Client: The target is a thioesterase superfamily protein from Oscillospiraceae, possibly one domain of a longer chain. The binder is a nanobody of 115 residues. Numbering is sequential along each chain, not an antibody scheme.

Target sequence: MFKTKITVRYCEVDSMGVVHHSRYFPWFEVGRTEFFKTSGMSYREVEENDVLLPLLDCYCKFIKGAKYQDDVWIEVNLKKLGVAKCVFEYNVIRDDGELLATGYTTHGFTDRKFKPLNLLKKYPEIYACIKNLQSFNNEA

Starting nanobody: QVQLVESGGGLVQAGGSLRLSCAASGFTFSRRVMYWYRQAPGKEREWVAAILRNGDSTEYADSVKGRFTISRDNAKNTVYLQMNSLKPEDTAVYYCYVIDGGKYWGQGTQVTVSA

How does the starting design sit?

Consultant: It sits on a patch made mostly of two helical stretches of the target, residues 37 to 49 and 120 to 136, with Gly40, Met41 and Glu139 in nearby loops. In CDR2, the binder's Arg53 hydrogen-bonds to target Asn132 and lies against Ser135 and Phe136, while Ser57 and Glu59 both reach target Lys131. In CDR1, Arg31 bonds to Asn132 through its backbone, Arg32 rests against Gly40, and Tyr35 reaches Glu125. In CDR3, Ile99 covers Met41 and Glu125, Gly101 pairs backbone to backbone with Gly40, and Lys103 bonds to Asn49. All of this is computed: the structures, and every rise, fall or tie in binding, are model estimates, not measurements.

Client: Take that design as the reference. What does S57T do, keeping a hydroxyl in CDR2 but adding a methyl group?

Consultant: S57T leaves computed binding about level with the reference, which stays as it is. Ser57 hydrogen-bonds to target Lys131; Thr57 only rests against it. Glu59 also holds that lysine by opposite charge, which may be why the lost bond matters little.

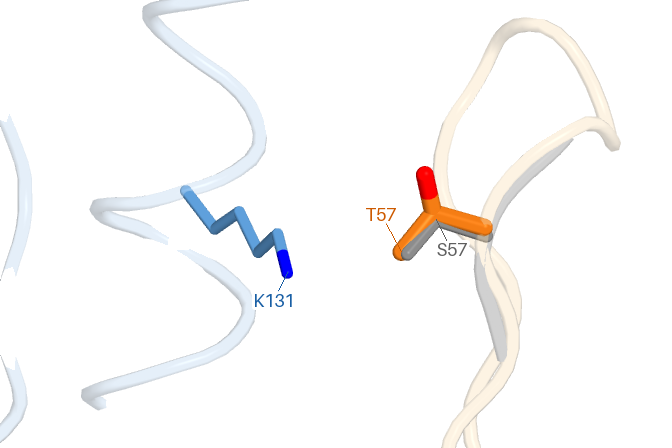
Close-up of S57T, with the old side chain in gray, the new one in orange and target residue Lys131 in blue. The close-ups each come from a single predicted structure, whose polar contacts are dashed; a bond that most other predictions lack is treated as absent in the text.

Client: And R53Y, also in CDR2, which trades a long charged side chain for an aromatic one?

Consultant: R53Y underperforms the reference by a wide margin in silico. Arg53 makes several hydrogen bonds with target Asn132 and lies against Ser135 and Phe136. The model cannot place Tyr53 reliably, so its contacts are unknown. A plausible reading is that a bulky ring cannot replace arginine's polar contacts here.

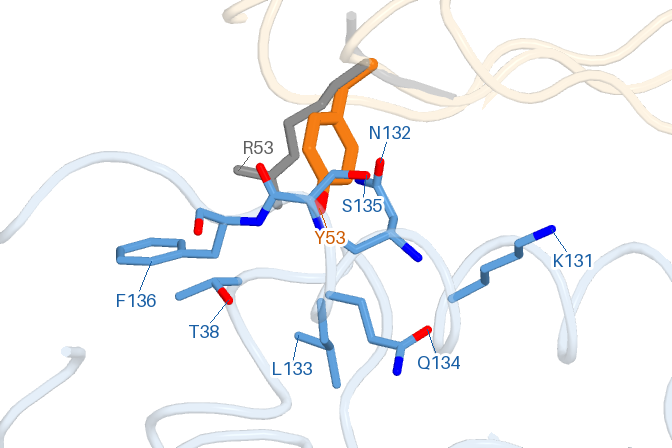
Close-up of R53Y, laid onto the earlier design's pose, near target residues Asn132, Ser135 and Phe136.

Client: What about R32K in CDR1, where the positive charge is kept?

Consultant: Computed binding goes down sharply with R32K, so Arg32 remains. In the reference, Arg32 rests against target Gly40; Lys32 has no dependable placement. Positive charge alone is apparently not enough, though so modest a contact does not explain so large a drop.

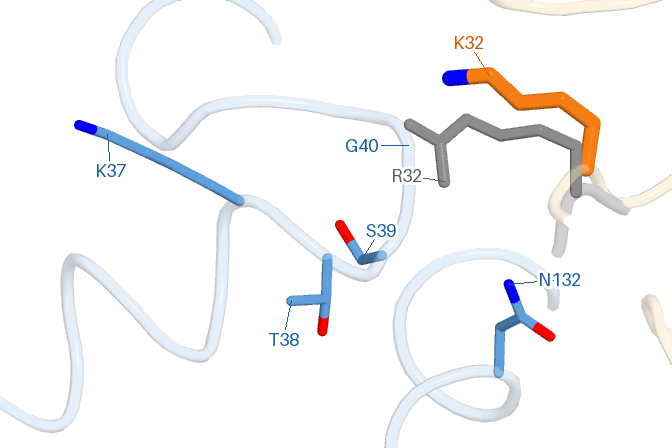
Close-up of R32K beside target residues Lys37, Thr38, Ser39, Gly40 and Asn132.

Client: Return to position 53. How does R53K compare, again with the charge kept?

Consultant: R53K also falls far below the reference in silico. The same set of Arg53 contacts to target Asn132, Ser135 and Phe136 is at stake, and the lysine is not confidently placed either. Arginine can form more hydrogen bonds than lysine, which may be part of the difference.

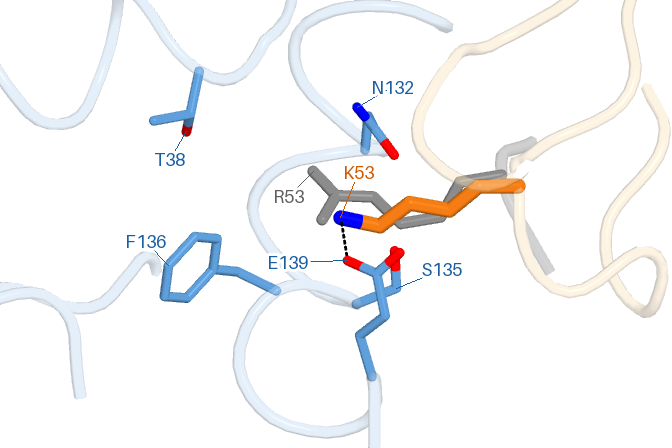
Close-up of R53K near target residues Thr38, Asn132, Ser135, Phe136 and Glu139.

Client: Now CDR3. G102N puts a polar side chain where there is none.

Consultant: G102N lowers computed binding, though less drastically than the last two substitutions. Gly102 has only marginal contact with target Glu45, and the model gives no trustworthy position for Asn102. Perhaps there is little room for a side chain here, but the contacts cannot confirm that.

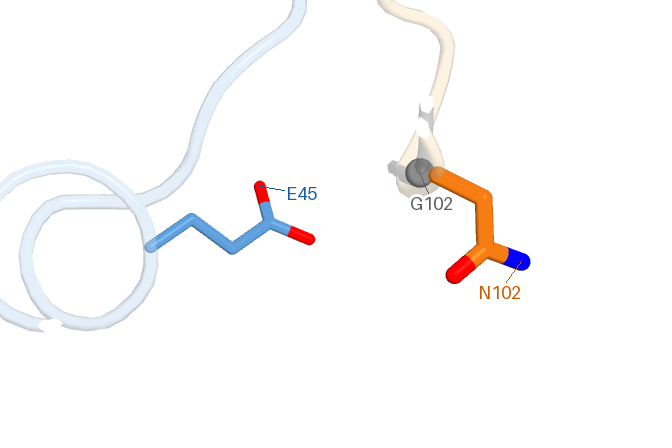
Close-up of G102N beside target residue Glu45.

Client: One more at position 53: R53S, which is small, polar and uncharged.

Consultant: R53S outperforms the reference in silico and becomes the new reference. Ser53 keeps a backbone hydrogen bond and a side-chain hydrogen bond to target Asn132, but gives up arginine's packing on Asn132, Ser135 and Phe136. Elsewhere, the binder's Lys103 gains a salt bridge with target Glu125. A short hydroxyl seems to serve Asn132 well enough without a long side chain to accommodate.

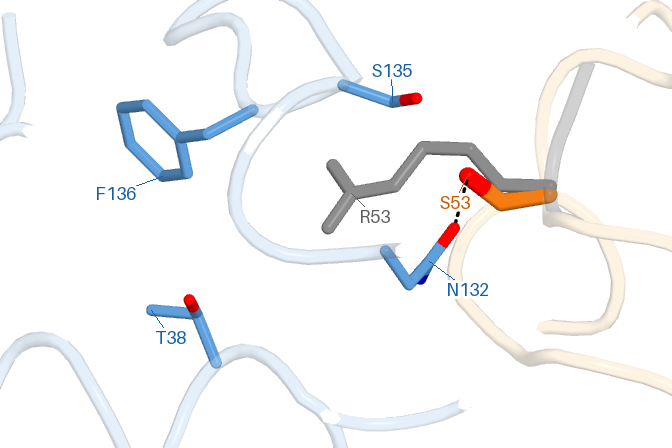
Close-up of R53S near target residues Thr38, Asn132, Ser135 and Phe136.

Client: With Ser53 in place, what does E59T do in CDR2? It swaps an acid for a neutral hydroxyl.

Consultant: E59T brings a large drop in computed binding and is not kept. Glu59 forms a salt bridge with target Lys131, while Thr59 cannot be placed with confidence. Threonine has no charge to pair with the lysine, which is the likeliest reason for the loss.

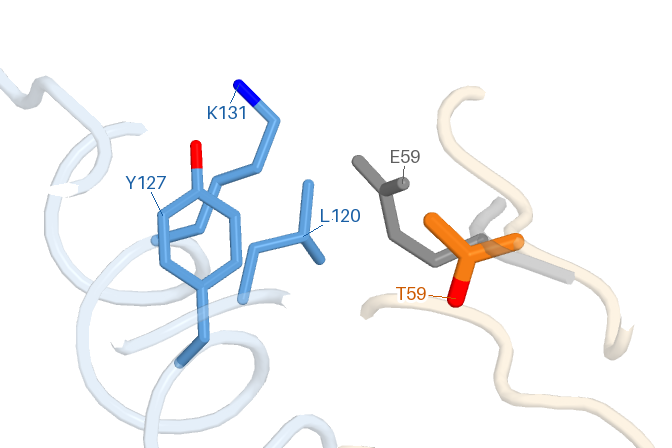
Close-up of E59T near target residues Leu120, Tyr127 and Lys131.

Client: Consider a triple variant, S57T/D100S/G101K, with one substitution in CDR2 and two in CDR3.

Consultant: S57T/D100S/G101K underperforms the reference heavily in silico. Before the change, Ser57 and Asp100 have only slight contact with target Lys131 and Gly40, while Gly101 pairs backbone to backbone with Gly40. None of the three new residues has a reliable position. A long charged side chain at 101 could disturb that pairing, but the variant cannot say which substitution does the harm.

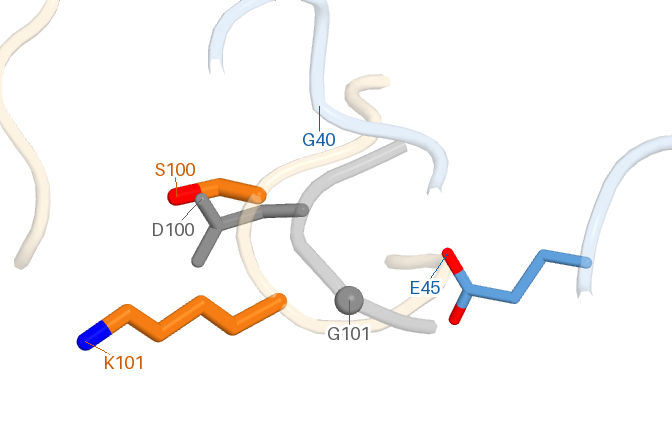
Close-up of D100S and G101K beside target residues Gly40 and Glu45.

Client: What about D100V by itself, an acid replaced by a greasy side chain?

Consultant: D100V takes computed binding down by a large amount, so Asp100 stays. Its contact with target Gly40 is marginal before and after. The visible change is next door, where the binder's Ile99 no longer packs against target Glu125. That loss may contribute, but the contacts do not fully explain the size of the fall.

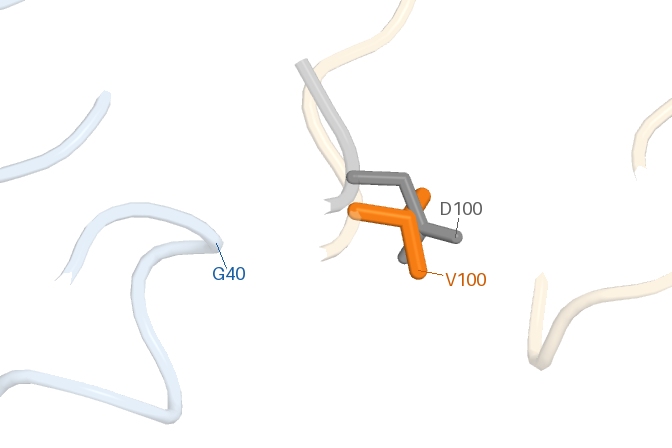
Close-up of D100V beside target residue Gly40.

Client: In CDR2, N54L also replaces a polar side chain with a greasy one. How does it do?

Consultant: Computed binding goes up with N54L, and Leu54 joins Ser53 in the reference. Asn54 hydrogen-bonds to target Ser135; Leu54 packs against it instead. Around it, the binder's Arg31 gains packing on target Phe136 and a salt bridge with Glu139, and Ser57 regains its hydrogen bond to Lys131, while Lys103 loses its salt bridge with Glu125. The new contacts of Arg31 probably outweigh what is lost.

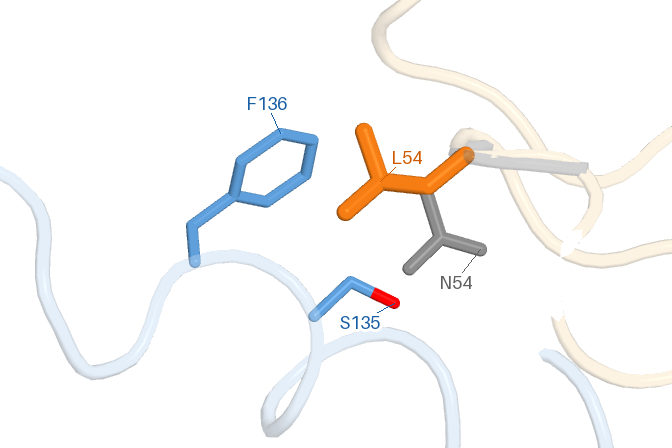
Close-up of N54L near target residues Ser135 and Phe136.

Client: Next is A50W, which places a very large aromatic side chain at the start of CDR2.

Consultant: A50W outperforms the reference in silico and is carried forward with Ser53 and Leu54. Ala50 has only slight contact with target Ala128. Trp50 packs on Pro124, Tyr127 and Ala128, and its side chain hydrogen-bonds to the backbone of Pro124. In exchange, Ser57 loses its bond to Lys131 and Glu59 its packing on Leu120. The gain fits a broad aromatic surface covering target residues that alanine is too small to reach.

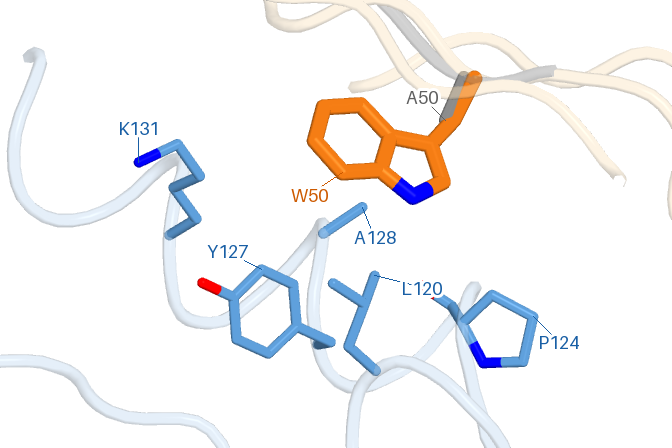
Close-up of A50W near target residues Leu120, Pro124, Tyr127, Ala128 and Lys131.

Client: How does G101N fare in CDR3, as a single substitution?

Consultant: G101N makes no real difference to computed binding, and the reference keeps Gly101. The backbone pairing with target Gly40 survives, although the binder's Arg32 no longer rests against that glycine. Because the main contact here comes from the backbone, the side chain may matter little.

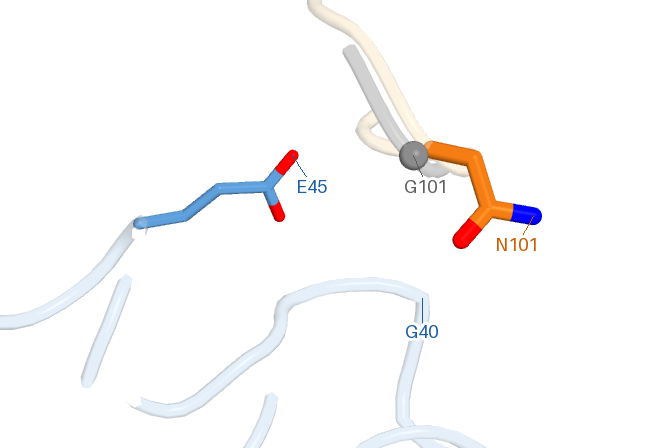
Close-up of G101N beside target residues Gly40 and Glu45.

Client: Another triple variant: R31W/Y35F/S53K, two substitutions in CDR1 and one in CDR2.

Consultant: R31W/Y35F/S53K falls far short of the reference in silico. Trp31 keeps the backbone bond to target Asn132 but loses arginine's packing on Phe136 and its salt bridge with Glu139. Phe35 still packs on Glu125 and Ala128 without tyrosine's hydrogen bond to the backbone of Glu125. Lys53 packs on Asn132, Ser135 and Phe136 but lacks serine's side-chain bond to Asn132. A regained salt bridge from Lys103 to Glu125 does not make up for this. Lost polar and charged contacts are a reasonable suspect, but the blame cannot be divided among the three.

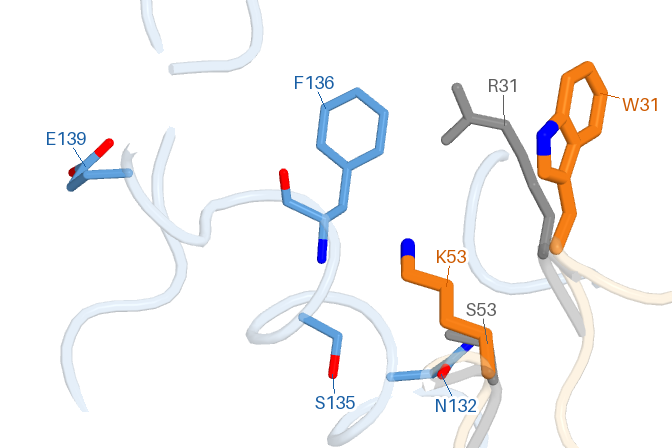
Close-up of R31W and S53K near target residues Asn132, Ser135, Phe136 and Glu139.

Client: Try S57D, which puts an acid in CDR2 near a target lysine.

Consultant: S57D ranks level with the reference in silico, so Ser57 stays for now. Ser57 has only slight contact with target Lys131, whereas Asp57 packs on it and forms a salt bridge, as opposite charges should. Why that adds nothing to computed binding is not clear from the contacts.

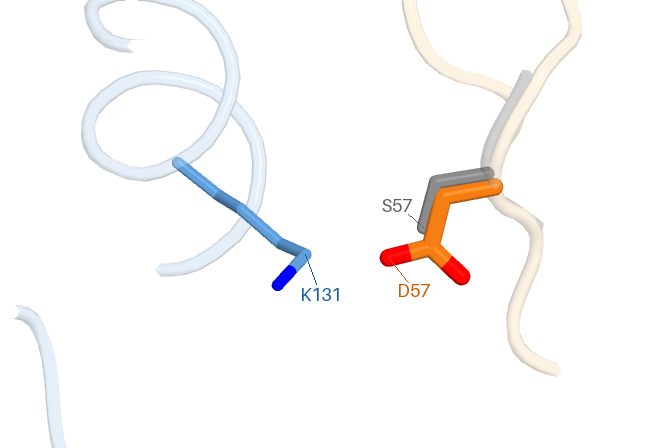
Close-up of S57D beside target residue Lys131.

Client: What if S57D and G101N are combined with a new CDR1 substitution, as Y35N/S57D/G101N?

Consultant: Y35N/S57D/G101N raises computed binding, and all three substitutions enter the reference. Asn35 gives up tyrosine's packing on target Glu125 and Ala128 and its bond to the backbone of Glu125, keeping only slight contact. Asp57 holds Lys131 by a salt bridge, Asn101 keeps the backbone pairing with Gly40, and the binder's Tyr97 now packs on Glu125. S57D and G101N are each neutral alone, so the gain may come from Y35N or from the combination; no variant separates the two.

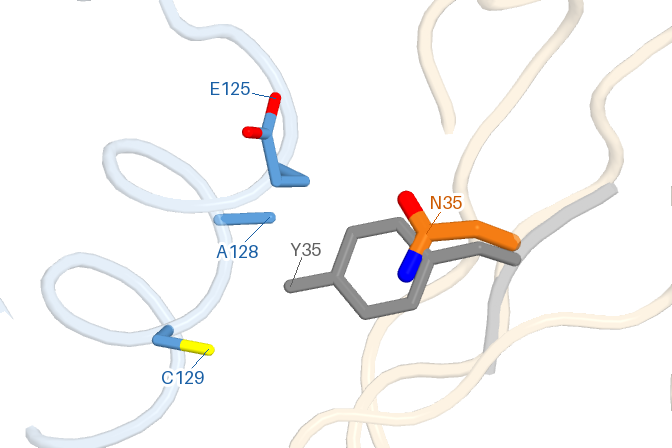
Close-up of Y35N near target residues Glu125, Ala128 and Cys129.

Client: Back to position 53 with S53T, which keeps the hydroxyl and adds a methyl group.

Consultant: S53T underperforms the reference in silico, a plain drop rather than a collapse. Thr53 keeps both bonds to target Asn132, packs on it, and adds a hydrogen bond to Glu139. Meanwhile, the binder's Arg31 loses its backbone bond to Asn132 and its packing on Phe136, and Leu54 loses Ser135. The extra bulk may push these neighbors out of place.

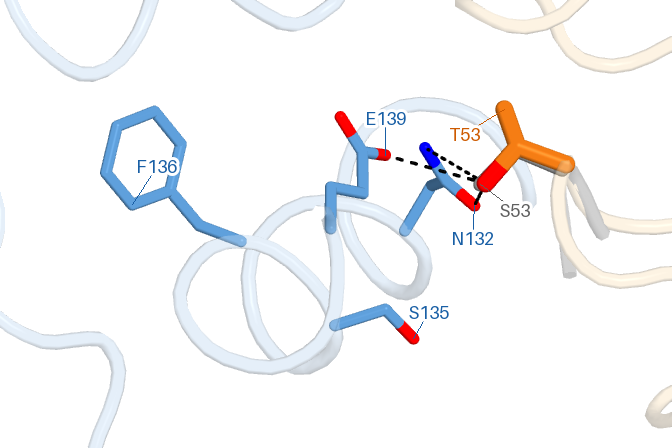
Close-up of S53T near target residues Asn132, Ser135, Phe136 and Glu139.

Client: And N101A, which trims the CDR3 side chain back to a methyl group?

Consultant: N101A neither gains nor loses noticeably in computed binding, and Asn101 stays. The backbone pairing with target Gly40 is present either way, which again suggests that the side chain here counts for little.

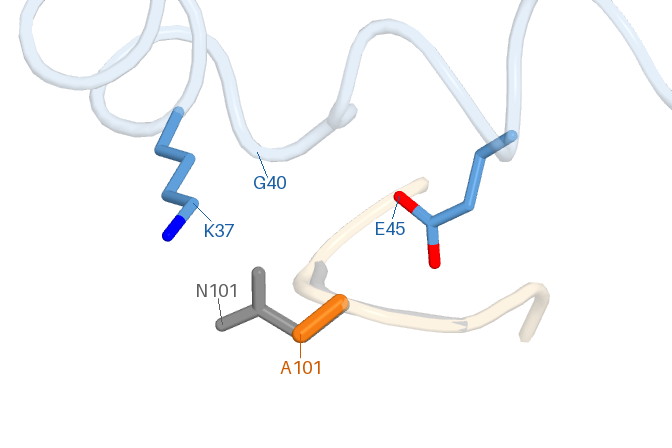
Close-up of N101A near target residues Lys37, Gly40 and Glu45.

Client: Which design stands as the overall best, and how does it compare with the start?

Consultant: It is the reference carrying Y35N, A50W, R53S, N54L, S57D and G101N, and it outperforms the starting design by a large margin in silico.

Final nanobody: QVQLVESGGGLVQAGGSLRLSCAASGFTFSRRVMNWYRQAPGKEREWVAWILSLGDDTEYADSVKGRFTISRDNAKNTVYLQMNSLKPEDTAVYYCYVIDNGKYWGQGTQVTVSA

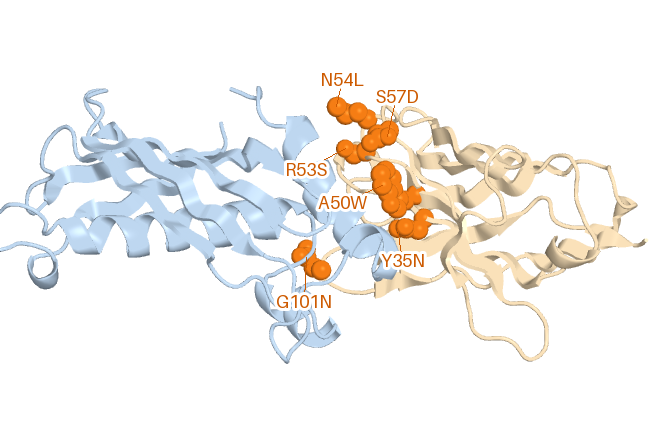
The whole final complex, with the target in pale blue, the binder in pale orange and the side chains that differ from the start as orange spheres.

Client: So what does this target want from a binder?

Consultant: The predictions favor a CDR2 that does most of the work. Position 50 wants a large aromatic side chain to cover target Pro124, Tyr127 and Ala128. Position 53 wants a small hydroxyl for Asn132: serine does best, arginine is weaker, and threonine, tyrosine and lysine all lose ground when tested alone. Position 54 favors a greasy leucine against Ser135.

Target Lys131 calls for negative charge nearby. Removing Glu59 is costly while position 57 is serine. In the final model Asp57 makes the salt bridge, yet position 57 alone tolerates serine, threonine or aspartate about equally.

In CDR1, Arg32 is worth keeping, since even lysine fails there. Arg31 reaches Phe136 and Glu139, but its replacement is tested only alongside other changes, so its value is likely rather than shown. The benefit of Asn35 is uncertain for the same reason.

In CDR3, the predictions favor keeping Asp100 and Gly102. Position 101 accepts glycine, asparagine or alanine as long as its backbone pairs with Gly40; lysine there appears only in a failed combination. What to avoid, then, is bulk or a lysine at 53, a greasy side chain at 100, a side chain such as asparagine at 102, and the loss of the acid at 59.